User: What surface does this antibody Fv cover on the bacterial monooxygenase YdhR?

Target: MKQLLVFEFPSTGPFGPEAEAAYADLADDIAGQEGLVWKVWTEDPQREVAGGVYLFADEASARAYVEKHTARLAGFGITDITATAYEVNEGLSRVDHALLER

Starting Fv: VH: QVQLVESGGGVVRPGRSLRLSCAASGFSISKFKMNWVRQAPGKGLEWVAYIRPHAGRKYYRDSVKGRFTISRDDSKNTLYLQMNSLRTEDTAVYYCARRTHPFSDDPDADGGMDVWGLGTTVTVSS VL: DIVMTQSPLSLSVTPGEPASISCRSSQSLQLPNGPTRFDWYLQKPGHSPQLLIYLVSNRASGVPDRFSGSGSGTEYTLKISRVEAEDVGVYYCMQDFLLSITFGQGTKLEIK

Predicted starting complex, target first:
Amino acid sequence: MKQLLVFEFPSTGPFGPEAEAAYADLADDIAGQEGLVWKVWTEDPQREVAGGVYLFADEASARAYVEKHTARLAGFGITDITATAYEVNEGLSRVDHALLER
Amino acid sequence: QVQLVESGGGVVRPGRSLRLSCAASGFSISKFKMNWVRQAPGKGLEWVAYIRPHAGRKYYRDSVKGRFTISRDDSKNTLYLQMNSLRTEDTAVYYCARRTHPFSDDPDADGGMDVWGLGTTVTVSS
Amino acid sequence: DIVMTQSPLSLSVTPGEPASISCRSSQSLQLPNGPTRFDWYLQKPGHSPQLLIYLVSNRASGVPDRFSGSGSGTEYTLKISRVEAEDVGVYYCMQDFLLSITFGQGTKLEIK
Repeated sequence: MKQLLVFEFPSTGPFGPEAEAAYADLADDIAGQEGLVWKVWTEDPQREVAGGVYLFADEASARAYVEKHTARLAGFGITDITATAYEVNEGLSRVDHALLER
Repeated sequence: QVQLVESGGGVVRPGRSLRLSCAASGFSISKFKMNWVRQAPGKGLEWVAYIRPHAGRKYYRDSVKGRFTISRDDSKNTLYLQMNSLRTEDTAVYYCARRTHPFSDDPDADGGMDVWGLGTTVTVSS
Repeated sequence: DIVMTQSPLSLSVTPGEPASISCRSSQSLQLPNGPTRFDWYLQKPGHSPQLLIYLVSNRASGVPDRFSGSGSGTEYTLKISRVEAEDVGVYYCMQDFLLSITFGQGTKLEIK
């Protein structure tokens, strides 16, 4: 069962092009994550939050990533992390043009 | 045993081309940012280029942009540097080095450039 | 480009005595939400460079505990608590903060 994962946490930046430069290595690591189909990096500088929306191939890979990434962010001193996983309704999602495979 | 071995160096005249290779053994380069670093005779270390894993984005020092091309073939576990329009200031020993990112979970890799080759010598002279 | 400036450029030390090498970056290497991408490398005479310290203070595998790194912002220091004959060589600091990499000029360490 595919899982949609939503992470959000407080962040004072960097955002935008500065974030692209600063987090390129993290993006490379995430791109190699077992079971990841895709990630959309999210940010809201005005609210001072950052995060991501992920599609994982299965619940086990999503769960492993939540554990790994939460620990990684804590190592950077980031607290107040929310990570919520949802089952994906694939039939409805495909009607709305979702890319559910790599 | 983890190893990087460079080859392809030589003596050439200005304006000519060389292709350097760096063969990896004991690990797969597919997870690593791969680097070329050079050292002119009697001088310090100078970064030349790196190529990221995934998506393969490439970065170069300004003085070699447009002349050098870094590439990787993960299926052959090999890194390359194509050097065109060589100049005398490109004379150096060229090292290949792997770099893991700070967040790697590889237990056998340190976070910096933890494996270097022995280098291959490029001499550009008229 | 971030300029890395080492001090001193040359150092002569009596065996058993401590040594200290400084490296200053032209801008802060710290992010609010990330590691400080600063390393130390040693090149012994006739050899390839080798990693000593990564991310400011982590010793690479096989590096003796007499080597330590510290620093923040724009100021970084490598210390050797008791210099040995095998420590001879050129020490380089390096930053990998954003998209480019730069090394310091090198500090040559010799034995008196």

Expert: Mainly a helical stretch, where acidic D25, D28 and D29 lie among alanines and L26, plus nearby K68, R72 and F76. Target residues have no prefix, H: and L: mark the binder's heavy and light chains, and numbering is sequential along each chain. All structures and outcomes here are computed, so real binding may differ.

User: What do H:H101->N in CDR-H3 and L:G34->L in CDR-L1 do together?

Expert: This variant is predicted to bind better and becomes the baseline. The histidine rests against D25 and D29, whereas asparagine stays on D25 and hydrogen-bonds to its backbone. The glycine only grazes F76, while leucine adds nonpolar contact with Y23. Either mutation could account for the gain.

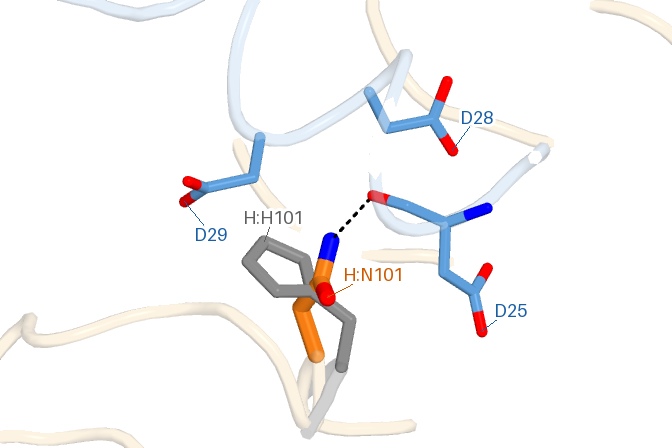
H:H101->N beside D25, D28 and D29, with the old side chain gray, the new one orange and target residues blue. Here and below, any dashes link polar atoms that lie close in one sampled model; the discussion ignores those that don't recur across predictions.

User: What about H:F103->Y in CDR-H3?

Expert: Predicted binding is about the same, so the baseline stays. Both rings lie against D25, L26 and F76, with a backbone hydrogen bond to R72. Tyrosine also reaches D29, to no evident benefit.

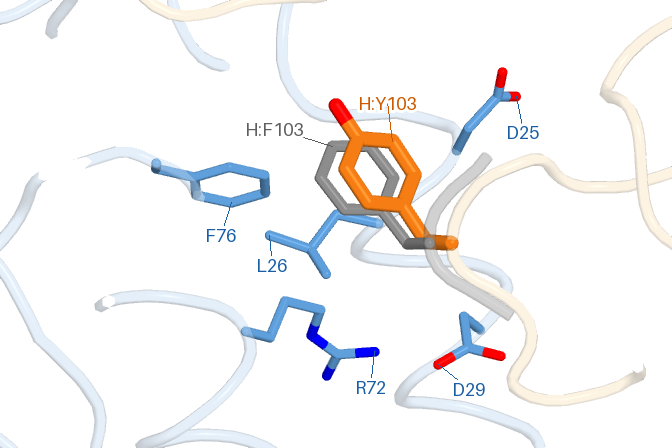
H:F103->Y with target D25, L26, D29, R72 and F76.

User: And H:R52->K in CDR-H2 with L:L34->N?

Expert: The pair is predicted to bind far worse and is dropped. In the baseline, arginine touches A24 and forms salt bridges with D25 and D28, while leucine meets Y23. The variant cannot be placed reliably, so its contacts are unknown. Lysine may span the acids less well, and asparagine may suit Y23 poorly.

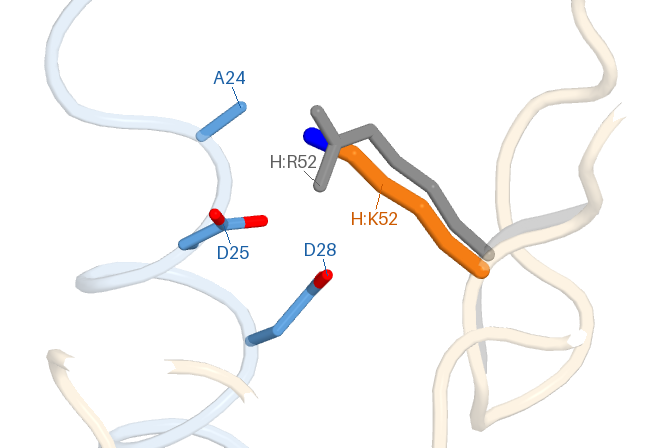
H:R52->K laid onto the baseline pose, with target A24, D25 and D28.

User: How does L:R37->Y in CDR-L1 fare?

Expert: It is predicted to bind far better and joins the baseline. Tyrosine stays against D25, trading a salt bridge for a hydrogen bond. Meanwhile H:R99 replaces H:K33 as a salt-bridge partner of D25, and the negative L:D96 is no longer close to that acid. The benefit may come from this wider rearrangement of charges.

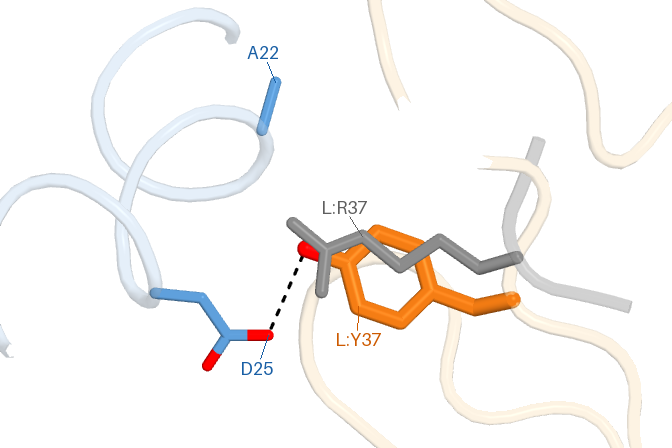
L:R37->Y with target A22 and D25.

User: What happens with H:D105->W in CDR-H3?

Expert: It is predicted to bind worse, so aspartate stays. Tryptophan leans on K68 but cannot form the aspartate's salt bridge, suggesting that bulk is a poor substitute for charge here.

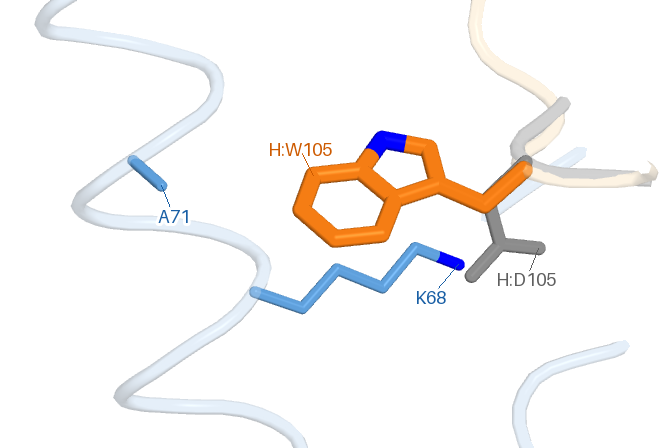
H:D105->W with target K68 and A71.

User: And H:P53->H in CDR-H2 with L:N33->I in CDR-L1?

Expert: This variant is predicted to bind worse and is set aside. Histidine touches D28 as proline does. Isoleucine exchanges the asparagine's hydrogen bond to the F76 backbone for contacts with F9, Y23, L26, L73 and I78. That hydrophobic contact may not repay the lost bond, though the histidine could also be responsible.

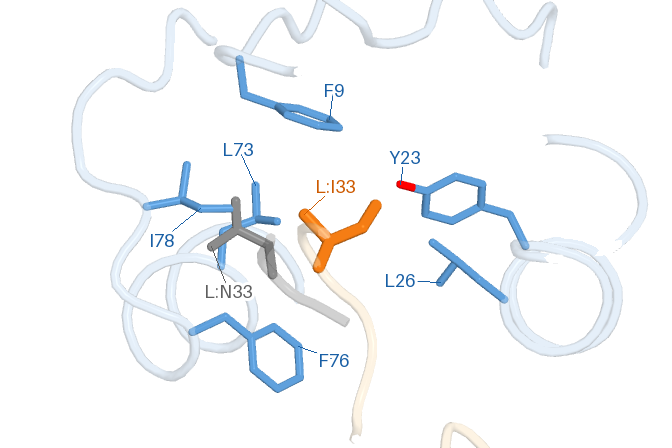
L:N33->I with target F9, Y23, L26, L73, F76 and I78, the old binder laid onto the new pose.

User: What about H:P102->R with H:D105->S, both in CDR-H3?

Expert: Together they are predicted to bind far worse, and neither is kept. Arginine forms a salt bridge with D25, where proline simply rests, and serine touches K68 without pairing charges. H:R99 loses D25, L:D96 is again near that acid, and L:N33 leaves F76. The new bridge seems to come with a disturbed network.

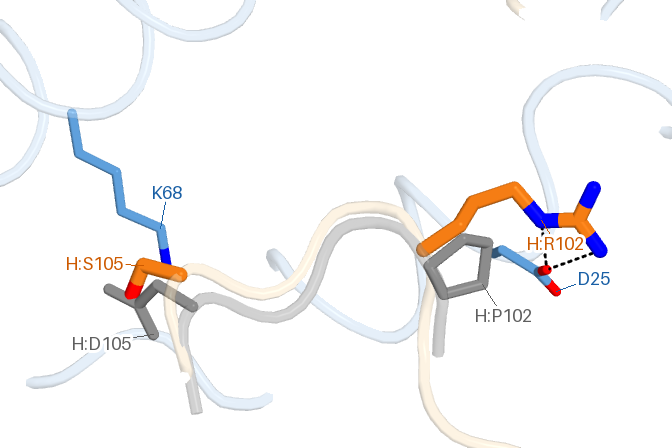
H:P102->R and H:D105->S with target D25 and K68.

User: And H:N101->R with L:L98->I in CDR-L3?

Expert: The variant is predicted to bind far worse, leaving the baseline unchanged. Arginine pairs with D29 but gives up the hydrogen bond to the D25 backbone. Isoleucine keeps A21 and loses A22. The bonds from H:F103 to R72 and L:N33 to F76 also disappear, and these losses plausibly outweigh the added salt bridge.

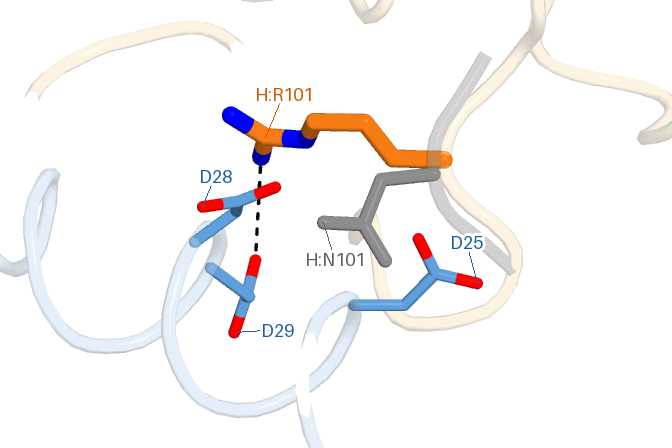
H:N101->R with target D25, D28 and D29.

User: How about H:S104->R in CDR-H3 with L:L98->Y?

Expert: It is predicted to bind about as well, and the baseline stands. Arginine, like serine, only brushes D29, and tyrosine covers A21 and A22 as leucine does. A new salt bridge from H:R57 to E20 may offset losing the H:D105 bridge to K68 and the L:N33 bond to F76.

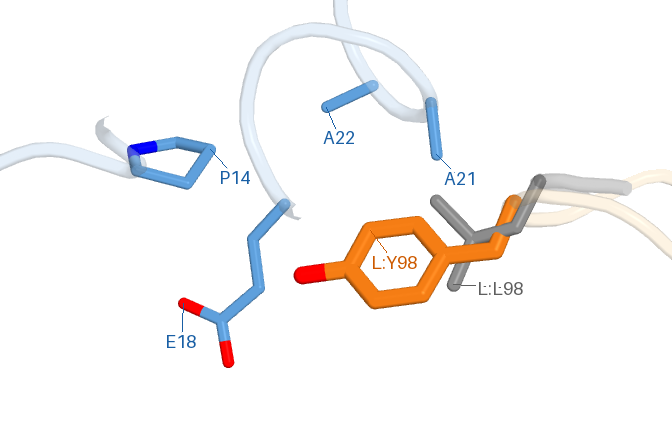
L:L98->Y with target P14, E18, A21 and A22.

User: What if H:P102->R comes with H:D105->Y?

Expert: That combination is predicted to bind far worse and is discarded. Arginine hardly reaches the proline's partner D25, and tyrosine loses the K68 bridge without finding a lasting contact. L:Y37 also stops nestling against D25. Both variants with H:R102 fare badly, but each also removes H:D105, so the blame cannot be separated.

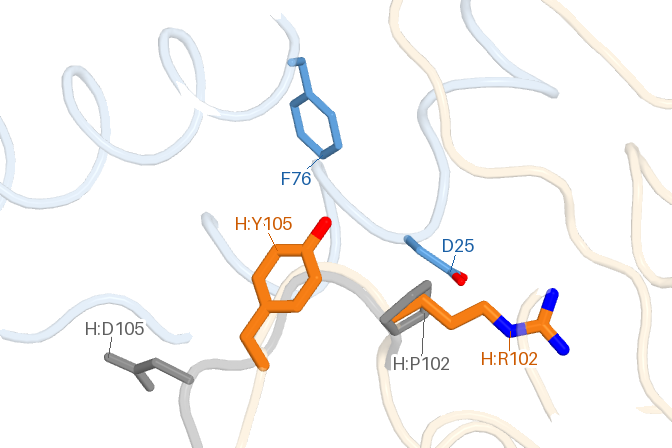
H:D105->Y and H:P102->R with target D25 and F76, the old binder laid onto the new pose.

User: And H:R99->F with H:S104->H, in CDR-H3?

Expert: They are predicted to bind worse and are not retained. Phenylalanine loses the salt bridge and scarcely meets D25, while histidine remains as marginal to D29 as serine. The missing positive charge is the likelier cause.

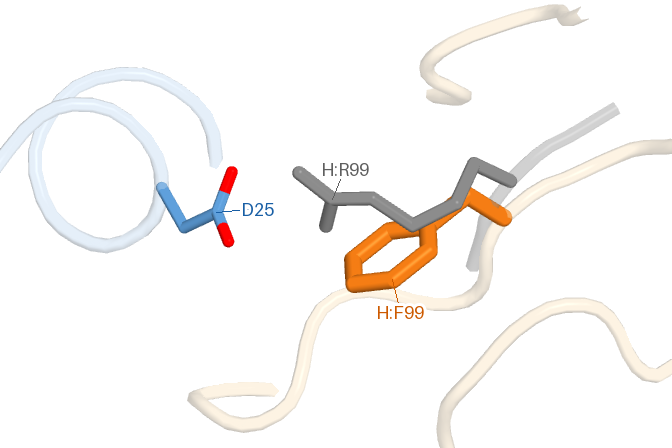
H:R99->F with target D25.

User: What about H:P53->I with H:H54->R, both in CDR-H2?

Expert: Predicted binding hardly changes, so neither is adopted. Isoleucine takes over the proline's contact with D28. Arginine keeps the histidine's hydrogen bond to the D28 backbone and its contact with A31, though it sits less snugly against D28. L:N33 loses its bond to F76. Preserving the main CDR-H2 contacts may explain the tolerance.

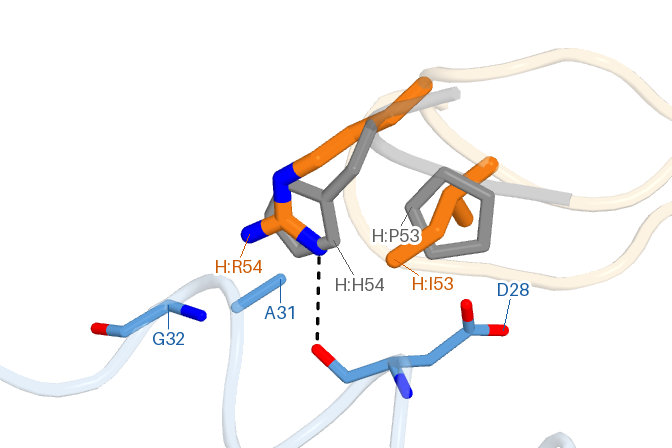
H:H54->R and H:P53->I with target D28, A31 and G32.

User: What does L:L34->W do?

Expert: It is predicted to bind worse, so leucine stays. Tryptophan keeps Y23, adds L26 and F76, and hydrogen-bonds to the A22 backbone. Elsewhere H:R52 and H:R57 gain polar contacts, but H:R99 loses its bridge to D25, which may matter more than these additions.

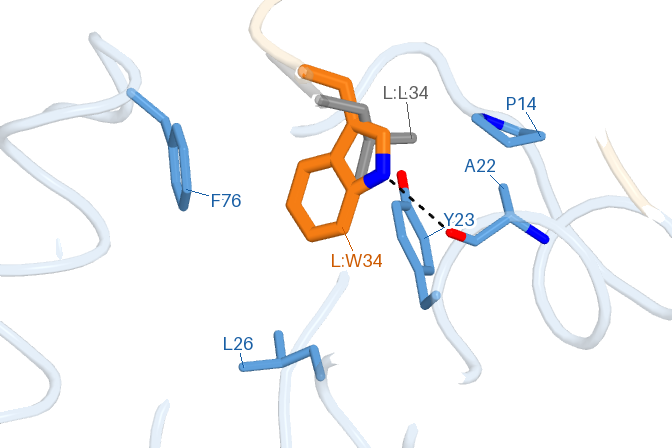
L:L34->W with target P14, A22, Y23, L26 and F76.

User: And H:T100->G with H:G111->P, in CDR-H3?

Expert: This variant is predicted to bind better, and both mutations enter the baseline. Neither position touches the target consistently before or after, so contacts do not explain the gain. Glycine's flexibility and proline's rigidity might help the loop adopt its bound shape.

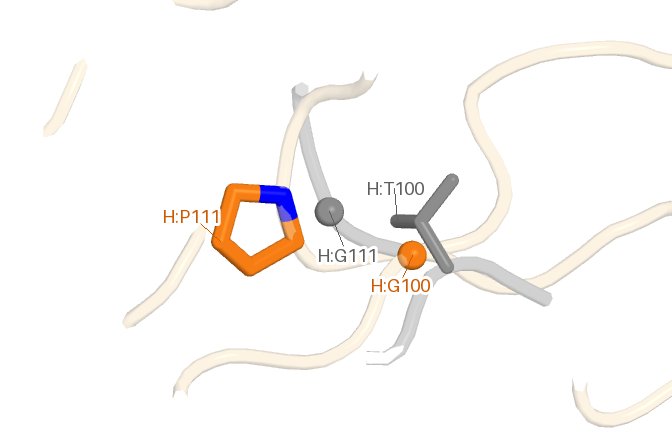
H:T100->G and H:G111->P, with no target residue near enough to draw.

User: How does H:R52->K fare with L:N33->L?

Expert: The pair is predicted to bind far worse and is dropped. Lysine loses the salt bridges to D25 and D28 and only skims A24, while H:P53 and H:H54 also let go of D28. Leucine abandons the asparagine's F76 backbone bond and I78 contact for F7, F9, L26 and L73. Both variants with H:K52 suffer heavily, which suggests arginine matters, although neither isolates it.

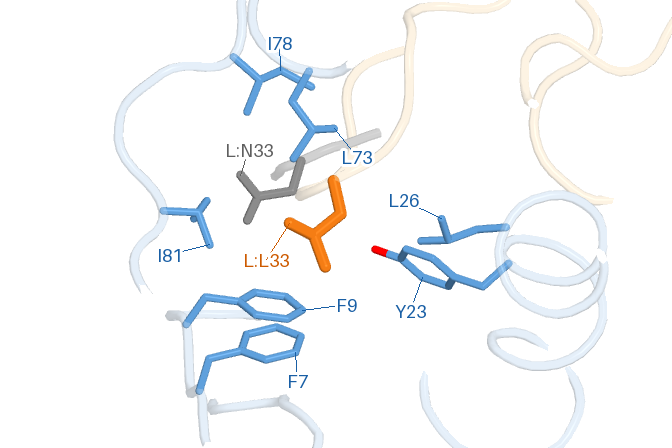
L:N33->L with target F7, F9, Y23, L26, L73, I78 and I81, the old binder laid onto the new pose.

User: And H:S104->V?

Expert: It is predicted to bind worse, so serine remains. Valine presses against D29, which serine only grazes, and L:L34 picks up P14. Crowding a charged carboxylate with a nonpolar group may cost more than the contact returns.

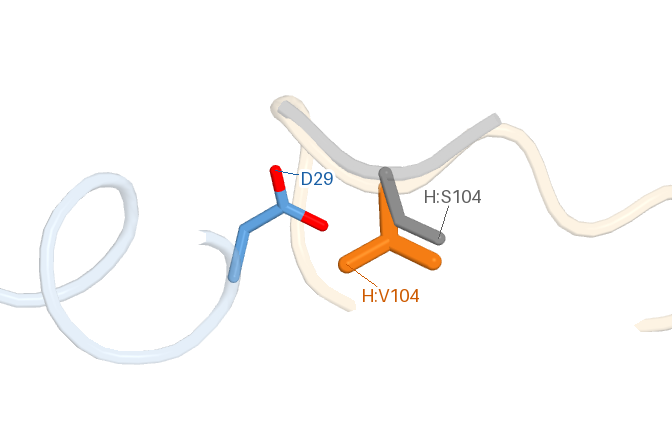
H:S104->V with target D29.

User: Which design ranks highest overall?

Expert: The baseline carrying H:T100->G, H:H101->N, H:G111->P, L:G34->L and L:R37->Y. It is predicted to bind far better than the start, with a confidently modelled interface.

Final Fv: VH: QVQLVESGGGVVRPGRSLRLSCAASGFSISKFKMNWVRQAPGKGLEWVAYIRPHAGRKYYRDSVKGRFTISRDDSKNTLYLQMNSLRTEDTAVYYCARRGNPFSDDPDADPGMDVWGLGTTVTVSS VL: DIVMTQSPLSLSVTPGEPASISCRSSQSLQLPNLPTYFDWYLQKPGHSPQLLIYLVSNRASGVPDRFSGSGSGTEYTLKISRVEAEDVGVYYCMQDFLLSITFGQGTKLEIK

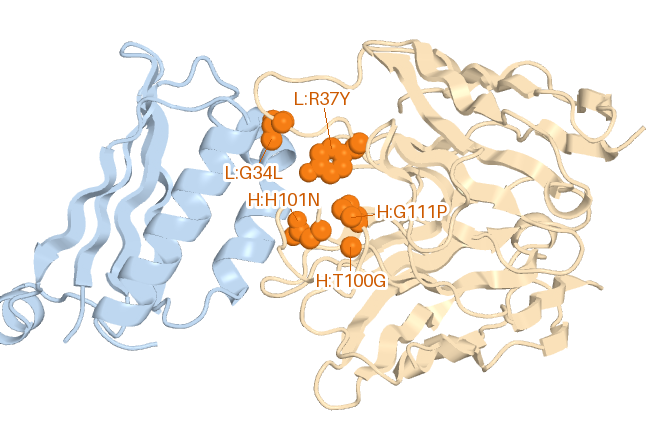
The whole final complex, target pale blue and binder pale orange, with side chains that differ from the start as orange spheres.

User: What does this target want from a binder?

Expert: The predictions favor a network centred on D25: arginines at H:52 and H:99 for salt bridges, tyrosine at L:37 and asparagine at H:101 for hydrogen bonds, and proline at H:102 alongside. H:R52 also holds D28, helped by a hydrogen-bond donor at H:54. Around this core, they favor an aromatic ring at H:103 against L26 and F76, leucine at L:34 on Y23, asparagine at L:33 by the F76 backbone, leucine or tyrosine at L:98 over A21 and A22, and aspartate at H:105 facing K68.

They disfavor arginine at L:37, tryptophan at L:34 or H:105, and valine at H:104. Paired mutations also argue, less conclusively, against lysine at H:52, arginine at H:101 or H:102, and hydrophobic residues at L:33. Even on this acidic surface, extra positive charge does not reliably improve predicted binding.